# A nanobody and a putative zinc protease, mutant by mutant

Let's begin with the two sequences. The target was a bacterial protein containing a putative ATP-dependent zinc protease domain.

Here is the target sequence, which may cover just one domain: MEKIESLPIIGWREWLALPELGISAIKTKVDTGARSSALHAFDLRRFCQAGQEWVRFTIHPYQHDLQQTVVATARVIDERQVRTSSGHTELRPVIHTPILLGGCQWPIEITLTNRDVMGFRMLLGRQAIRQRFLVDPGHSFLLSSLRLPLRSPTSRSQPL

And here is the starting binder, a 120-residue nanobody: QLQLQESGPGLVKPSETLSLTCTVSGGSVSSTFYVWSWIRQPPGKGLEWIGHIFASGKTAYNPSLKNRVTISVDTSKNQFSLKLSSVTAADTAVYYCARLRAGLLKLDSRGQGTLVTVSS

Here is the predicted structure of the unmutated complex.
Amino acid sequence: MEKIESLPIIGWREWLALPELGISAIKTKVDTGARSSALHAFDLRRFCQAGQEWVRFTIHPYQHDLQQTVVATARVIDERQVRTSSGHTELRPVIHTPILLGGCQWPIEITLTNRDVMGFRMLLGRQAIRQRFLVDPGHSFLLSSLRLPLRSPTSRSQPL
Amino acid sequence: QLQLQESGPGLVKPSETLSLTCTVSGGSVSSTFYVWSWIRQPPGKGLEWIGHIFASGKTAYNPSLKNRVTISVDTSKNQFSLKLSSVTAADTAVYYCARLRAGLLKLDSRGQGTLVTVSS
């Protein structure tokens, strides 16, 4: 058996969870052109606790008409320069946290960015998926299908 | 064989706190692959998501209920619980506990439901 042919296939976008951040579902673009993963976060506040740097931040994990917010904290493990829309760079915190996709759970590094990328609040970069998945650029949600009859009392069967 | 069983009073007076417990057997509330959820169905209406909890204790709540809802998990008893404060007649519903797969938020298993009536 060829080892590449045995890898499960994901679409160019998938739903995943970040359990330790309290994000039960977030639509994520799989971006093989990016080395690292990114999450758009708001209202960043850094603080020190027990000699280690932490960040508190807000995420809006859903992109449809109802904005639901999640406030999370995580250790800052690194900083990464990110180019802004004005062409300048900013240092942004990097966190390390497990994700859950397709029945697999593993830790990844995520840069907390200051904006969506192409309308996605989360990108999954090459380092997160190499040796775990093949990517089918022609399909969506191959290992995930979000069924949320329970998400909104006013919006039956709307996809997220 | 995973089983979820709701328990708690079927009648609650207005302004009091509705309190329900879900007992889990055949599975563990400590699993990180799932969220442990409460949903309800008011008479003549569709299902309404109340909230869910991870094994870690992190919660997410329906924004329309956020100020009144508390969900907790007790891993030692393999249970999770709902408290809904300041109830009115509008909170009369069949209440279900459920296990949803994290990431998908797909209903994996659901209890049989328990009717809670808010009435004096």

The structures were all modeled, so please take every binding outcome as a prediction rather than a measurement. I'll number each chain sequentially, without an antibody numbering scheme.

Now, the site. The binder's CDR2 met a short target helix and the loop after it, from P19 to S24. CDR1 lay against target strand residues L100 and Q105. CDR3 reached target S24 and A25 and a loop near the C terminus, where the binder's framework residue W49 also touched target L150. I'll compare each mutant with the baseline, meaning the best design up to that point.

## F54V/G103A

Introducing F54V/G103A into the binder decreased its predicted affinity. In CDR2, F54 had rested against target P19, G22, I23 and S24, while G103 in CDR3 shared a backbone hydrogen bond with target S24. The mutant could not be placed reliably. Valine covers less surface than phenylalanine, and alanine restricts a backbone more than glycine, so either could have been responsible. The starting design stayed.

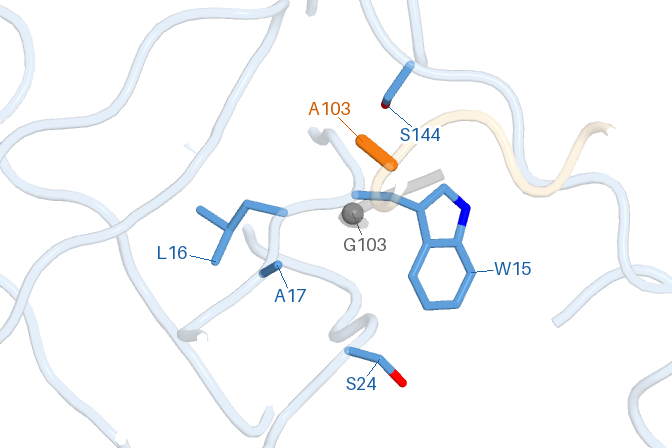
Binder G103A is overlaid on the earlier pose, with the old residue gray, the new one orange, and target W15, L16, A17, S24 and S144 blue. Each close-up shows one of several predicted models, with close polar atoms joined by dashes; some don't hold up in repeat predictions, and the text doesn't count them.

## T32L

For T32L, the computed verdict on binding was unfavorable. This CDR1 threonine had made a hydrogen bond to target Q105. The mutant's placement was uncertain, but leucine has no hydroxyl, so losing that polar link is a reasonable explanation. Threonine was kept.

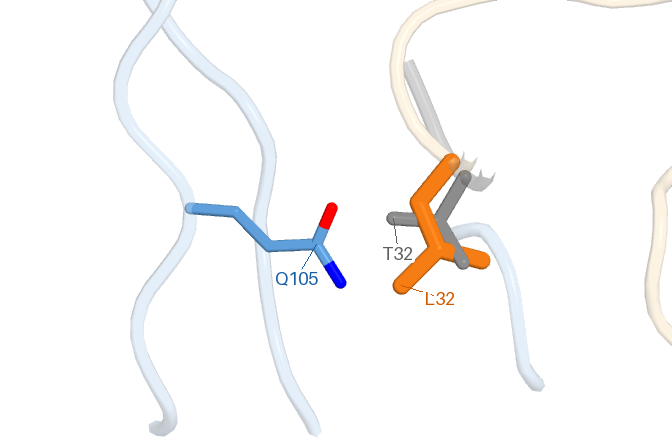
Binder T32L is overlaid on the earlier pose beside target Q105.

## A60H/Y61T/L105N

According to the model, A60H/Y61T/L105N probably lowered affinity, and it was dropped. A60 and Y61 in CDR2 had only grazed target Q68, whereas L105 in CDR3 sat against target S24, A25 and L146. No dependable complex emerged. A polar amide may have suited that partly hydrophobic patch poorly, though we cannot separate it from the CDR2 replacements.

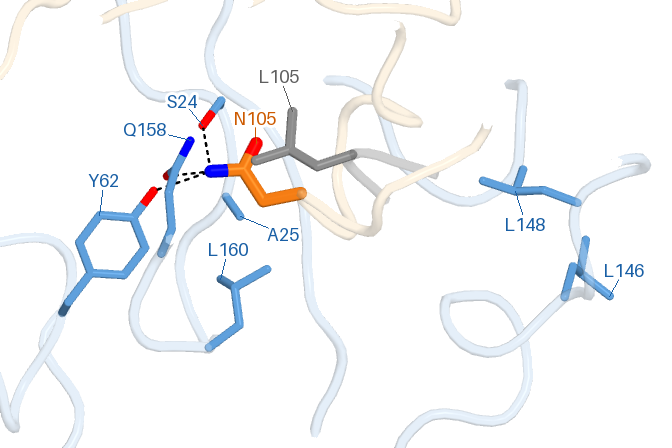
Binder L105N appears among target residues including S24, A25, L146 and L148.

## H52A/F54Y/K58I

Adding H52A/F54Y/K58I was expected to make binding weaker. These CDR2 residues had worked along one target segment: H52 hydrogen-bonded to target S24, F54 covered the patch beside it, and K58 leaned on target G22. The replacements removed an imidazole, added a hydroxyl and exchanged a flexible, charged chain for a branched, nonpolar one. Without a trustworthy structure, I can't say which mattered. The baseline held.

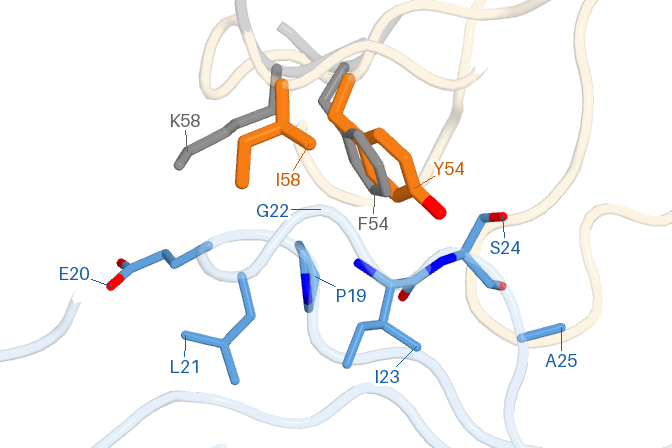
Binder F54Y and K58I are overlaid on the earlier pose along target P19 through A25.

## A102L

Under A102L, predicted binding was better. Alanine at this CDR3 position had only brushed target A17, S24 and L100. Leucine settled against them and reached target P19 too, although binder H52 lost its close packing with target S24. Presumably the longer side chain filled space over a largely hydrophobic surface. This mutant became the baseline.

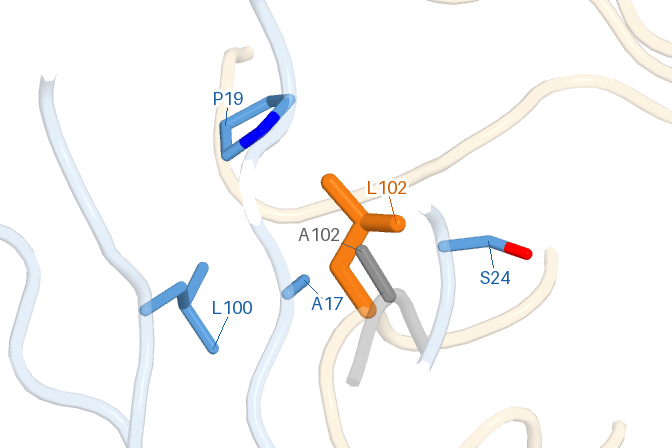
Binder A102L is shown with target A17, P19, S24 and L100.

## F54I

The F54I mutant was predicted to bind far less strongly and was set aside. Here we have a single replacement of the ring that covered target P19, G22, I23 and S24, and no convincing binding mode remained. Isoleucine is hydrophobic too, so I infer that shape mattered: a flat ring can lie against proline and exposed backbone in a way a branched chain cannot.

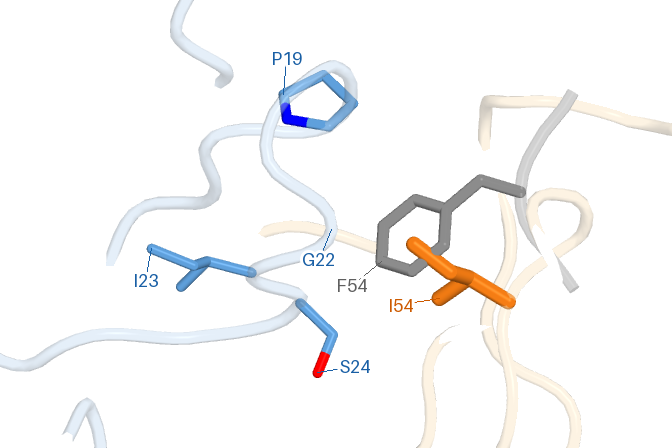
Binder F54I is shown with target P19, G22, I23 and S24.

## S56N/L100I/L104Y

Introducing S56N/L100I/L104Y increased the binder's computed affinity. In CDR2, S56 had skimmed target P19 and E20, and the longer asparagine made a hydrogen bond to the E20 backbone. Binder position 100 in CDR3 stayed peripheral, trading faint contact with target L148 and P149 for faint contact with L150.

Binder L104 had touched target S144 and shared a backbone hydrogen bond with target R147. Tyrosine instead lay against target G102 and G103, hydrogen-bonding to the G102 backbone. Meanwhile, binder L105 lost contact with target S24. The new polar links may explain the gain, but no replacement was tested alone. All three were carried forward with A102L.

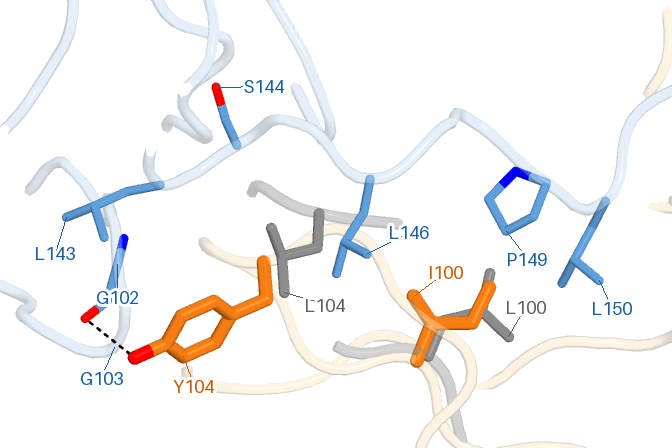
Binder L104Y and L100I appear with target residues including G102, G103, S144, P149 and L150.

## F33L/F54L/L105Y

For F33L/F54L/L105Y, the predicted effect on binding was strongly unfavorable. F33 in CDR1 had covered target L100 and Q105, and binder F54 had held its usual patch. Binder L105 by then lay against target W15, A25 and L148. The mutant's orientation was unresolved. Removing the rings may have left gaps, or tyrosine may have crowded CDR3. None of this was kept.

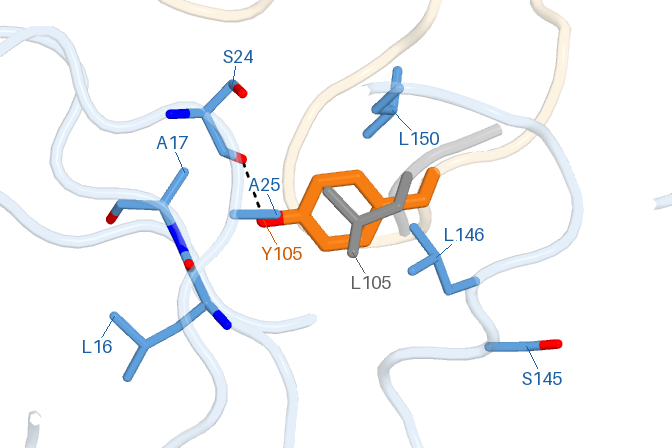
Binder L105Y is drawn with target L16, A17, S24, A25, S145, L146 and L150.

## T32I/G103E

In the model, T32I/G103E probably lowered affinity a great deal, so the baseline stood. Binder T32 had supplied the bond to target Q105, while binder G103 now lightly touched a mostly nonpolar target surface including W15, L100, L101 and L143. No reliable arrangement was found. Losing the hydroxyl and bringing a charge to that surface were both plausible costs.

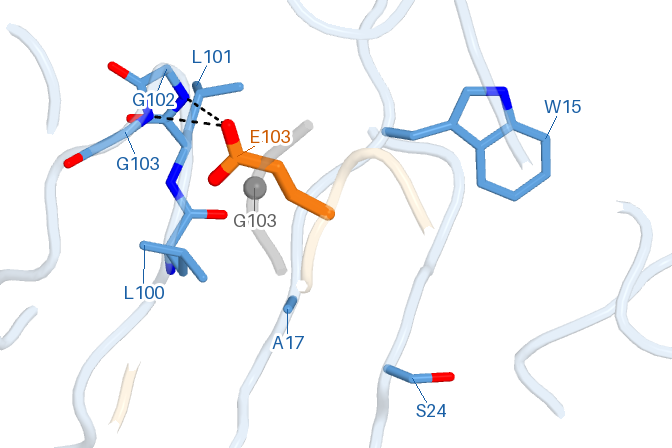
Binder G103E is drawn with target W15, A17, S24 and L100 through G103.

## F54Q/L102R

Adding F54Q/L102R was predicted to make binding much weaker. Binder F54 had covered the patch around target P19, and binder L102 had nestled against target A17, S24 and L100. The new contacts could not be established, but polar and charged groups are costly to bury without partners, which may have applied at either position. The mutant was discarded.

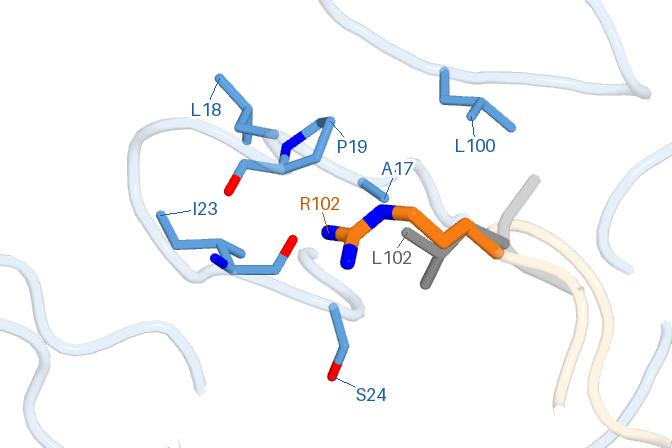
Binder L102R is overlaid on the earlier pose near target A17, L18, P19, I23, S24 and L100.

## F54I/I100F

Under F54I/I100F, modeled binding was far worse, and the baseline remained. The ring over target P19 through S24 was removed again, while a ring was added at binder position 100, which had scarcely reached target L150. The complex was poorly defined. Since F54I alone had fared very badly earlier, it may have been sufficient here.

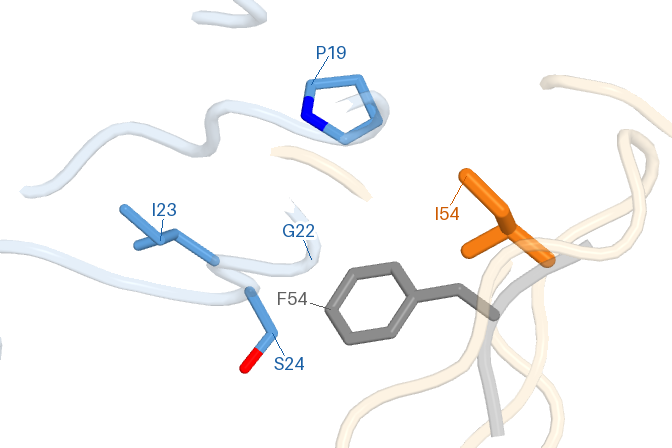
Binder F54I appears beside target P19, G22, I23 and S24.

## T32R/K58T/G103L

The T32R/K58T/G103L mutant was expected to bind much less strongly and went no further. Binder T32 had bonded to target Q105. Binder K58 had stretched along target L21 and G22 and hydrogen-bonded to the V71 backbone, a reach threonine probably lacked. Leucine also added bulk where binder G103 had skirted target L100 through G102. With no credible placement, these all remained possible causes.

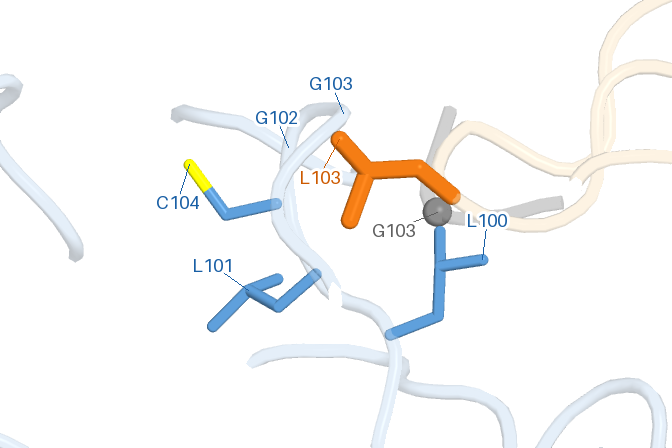
Binder G103L is overlaid on the earlier pose beside target L100 through C104.

## L105V

Introducing L105V sharply decreased predicted affinity. Leucine had contacted target W15, A25 and L148. With valine, the binder shifted, and the residue met target W15 and S145 through L148. Binder G103 regained its backbone bond to target S24, but binder T32 lost its bond to target Q105, binder L102 left target L100, and binder Y104 left target G103.

Notice that valine still found plenty to touch. My reading is that leucine's shape helped seat the whole nanobody, so the cost appeared elsewhere. Leucine stayed.

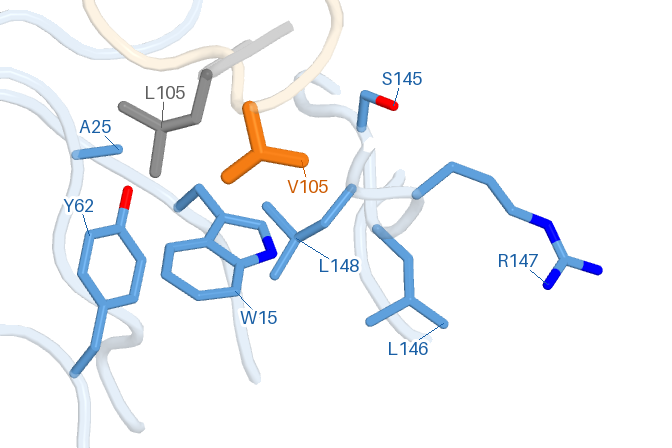
Binder L105V is shown, with the old binder overlaid on the new pose, beside target W15, A25, Y62 and S145 through L148.

## L102A/K106E

For L102A/K106E, the computed binding verdict was favorable. Binder position 102 returned to alanine and to only glancing contact with target A17, S24 and L100. Further along CDR3, K106 had lacked a steady partner, whereas glutamate hydrogen-bonded to target S145.

The neighbors adjusted too. Binder G103 recovered its backbone bond to target S24, binder N56 moved its bond from the backbone of target E20 to that of P19, and binder Y104 gained target L143 while losing target G103. Leucine had helped earlier, so either its value depended on context or glutamate outweighed its loss. Both replacements entered the baseline.

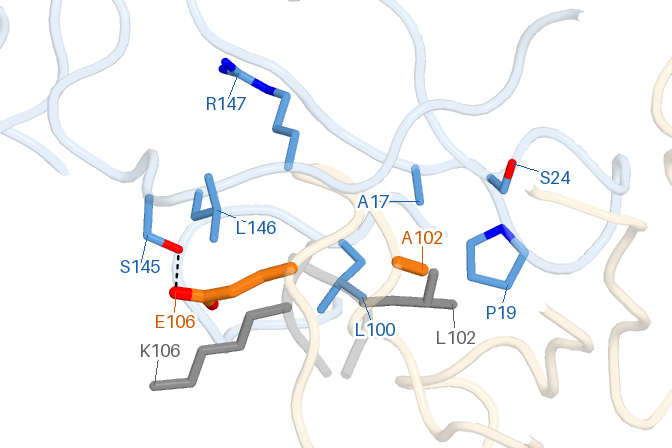
Binder L102A and K106E appear with target A17, P19, S24, L100 and S145 through R147.

## F54Y

According to the model, F54Y probably lowered affinity by a wide margin. Tyrosine kept phenylalanine's contacts with target P19, G22 and S24 but lost I23, and binder K58 came away from target L21. The hydroxyl may have nudged the ring out of its best fit, although such modest changes don't fully explain so large a drop. Phenylalanine was retained.

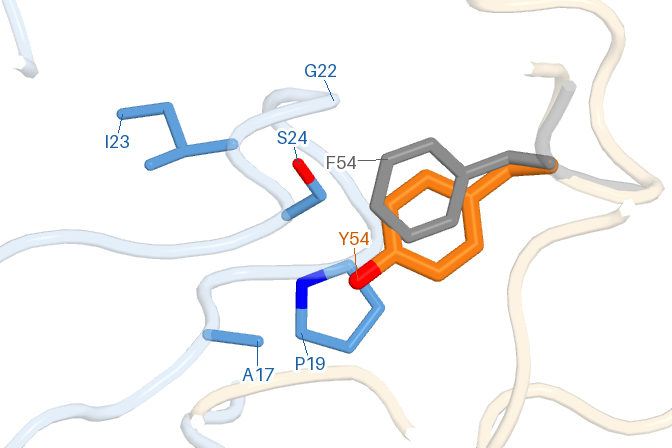
Binder F54Y is shown with target A17, P19, G22, I23 and S24.

## S56N/L100I/L104Y/K106E

That brings us to the best design of the series, the L102A/K106E mutant. Because position 102 had reverted, it differed from the start by S56N/L100I/L104Y/K106E. Its predicted binding was far better than the start's, with moderate confidence in the interface. In its final model, binder Y104 lay against target E14, W15, L143 and S144, hydrogen-bonding to E14 and the W15 backbone.

Here is its sequence: QLQLQESGPGLVKPSETLSLTCTVSGGSVSSTFYVWSWIRQPPGKGLEWIGHIFANGKTAYNPSLKNRVTISVDTSKNQFSLKLSSVTAADTAVYYCARIRAGYLELDSRGQGTLVTVSS

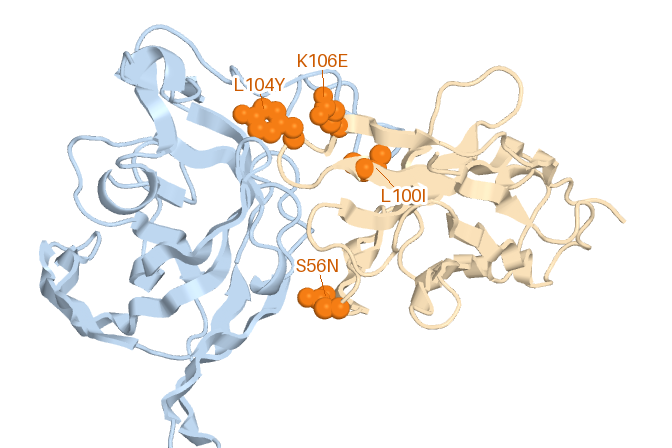
The whole final complex shows the target in pale blue, the binder in pale orange, and side chains that differ from the start as orange spheres.

So what does this target want from a binder? The predictions favored phenylalanine at binder position 54, over the target's helix and adjoining loop, leucine at 105 beside target A25, and threonine at 32 bonding to target Q105. Single replacements supported each of those choices. Around them, binder F33, H52, K58 and G103 supplied an aromatic face, hydrogen bonds and a compact backbone contact, although they were only ever changed in combination.

The predictions also favored, as groups of replacements, polar side chains able to reach a partner: binder N56, Y104 and E106. Binder position 102 accommodated nonpolar alanine or leucine. They argued against any tested substitute for F54, even tyrosine, against shortening L105, and against removing the hydroxyl of T32. More tentatively, they disfavored adding a side chain at binder 103 or bringing charge onto the target's hydrophobic patches.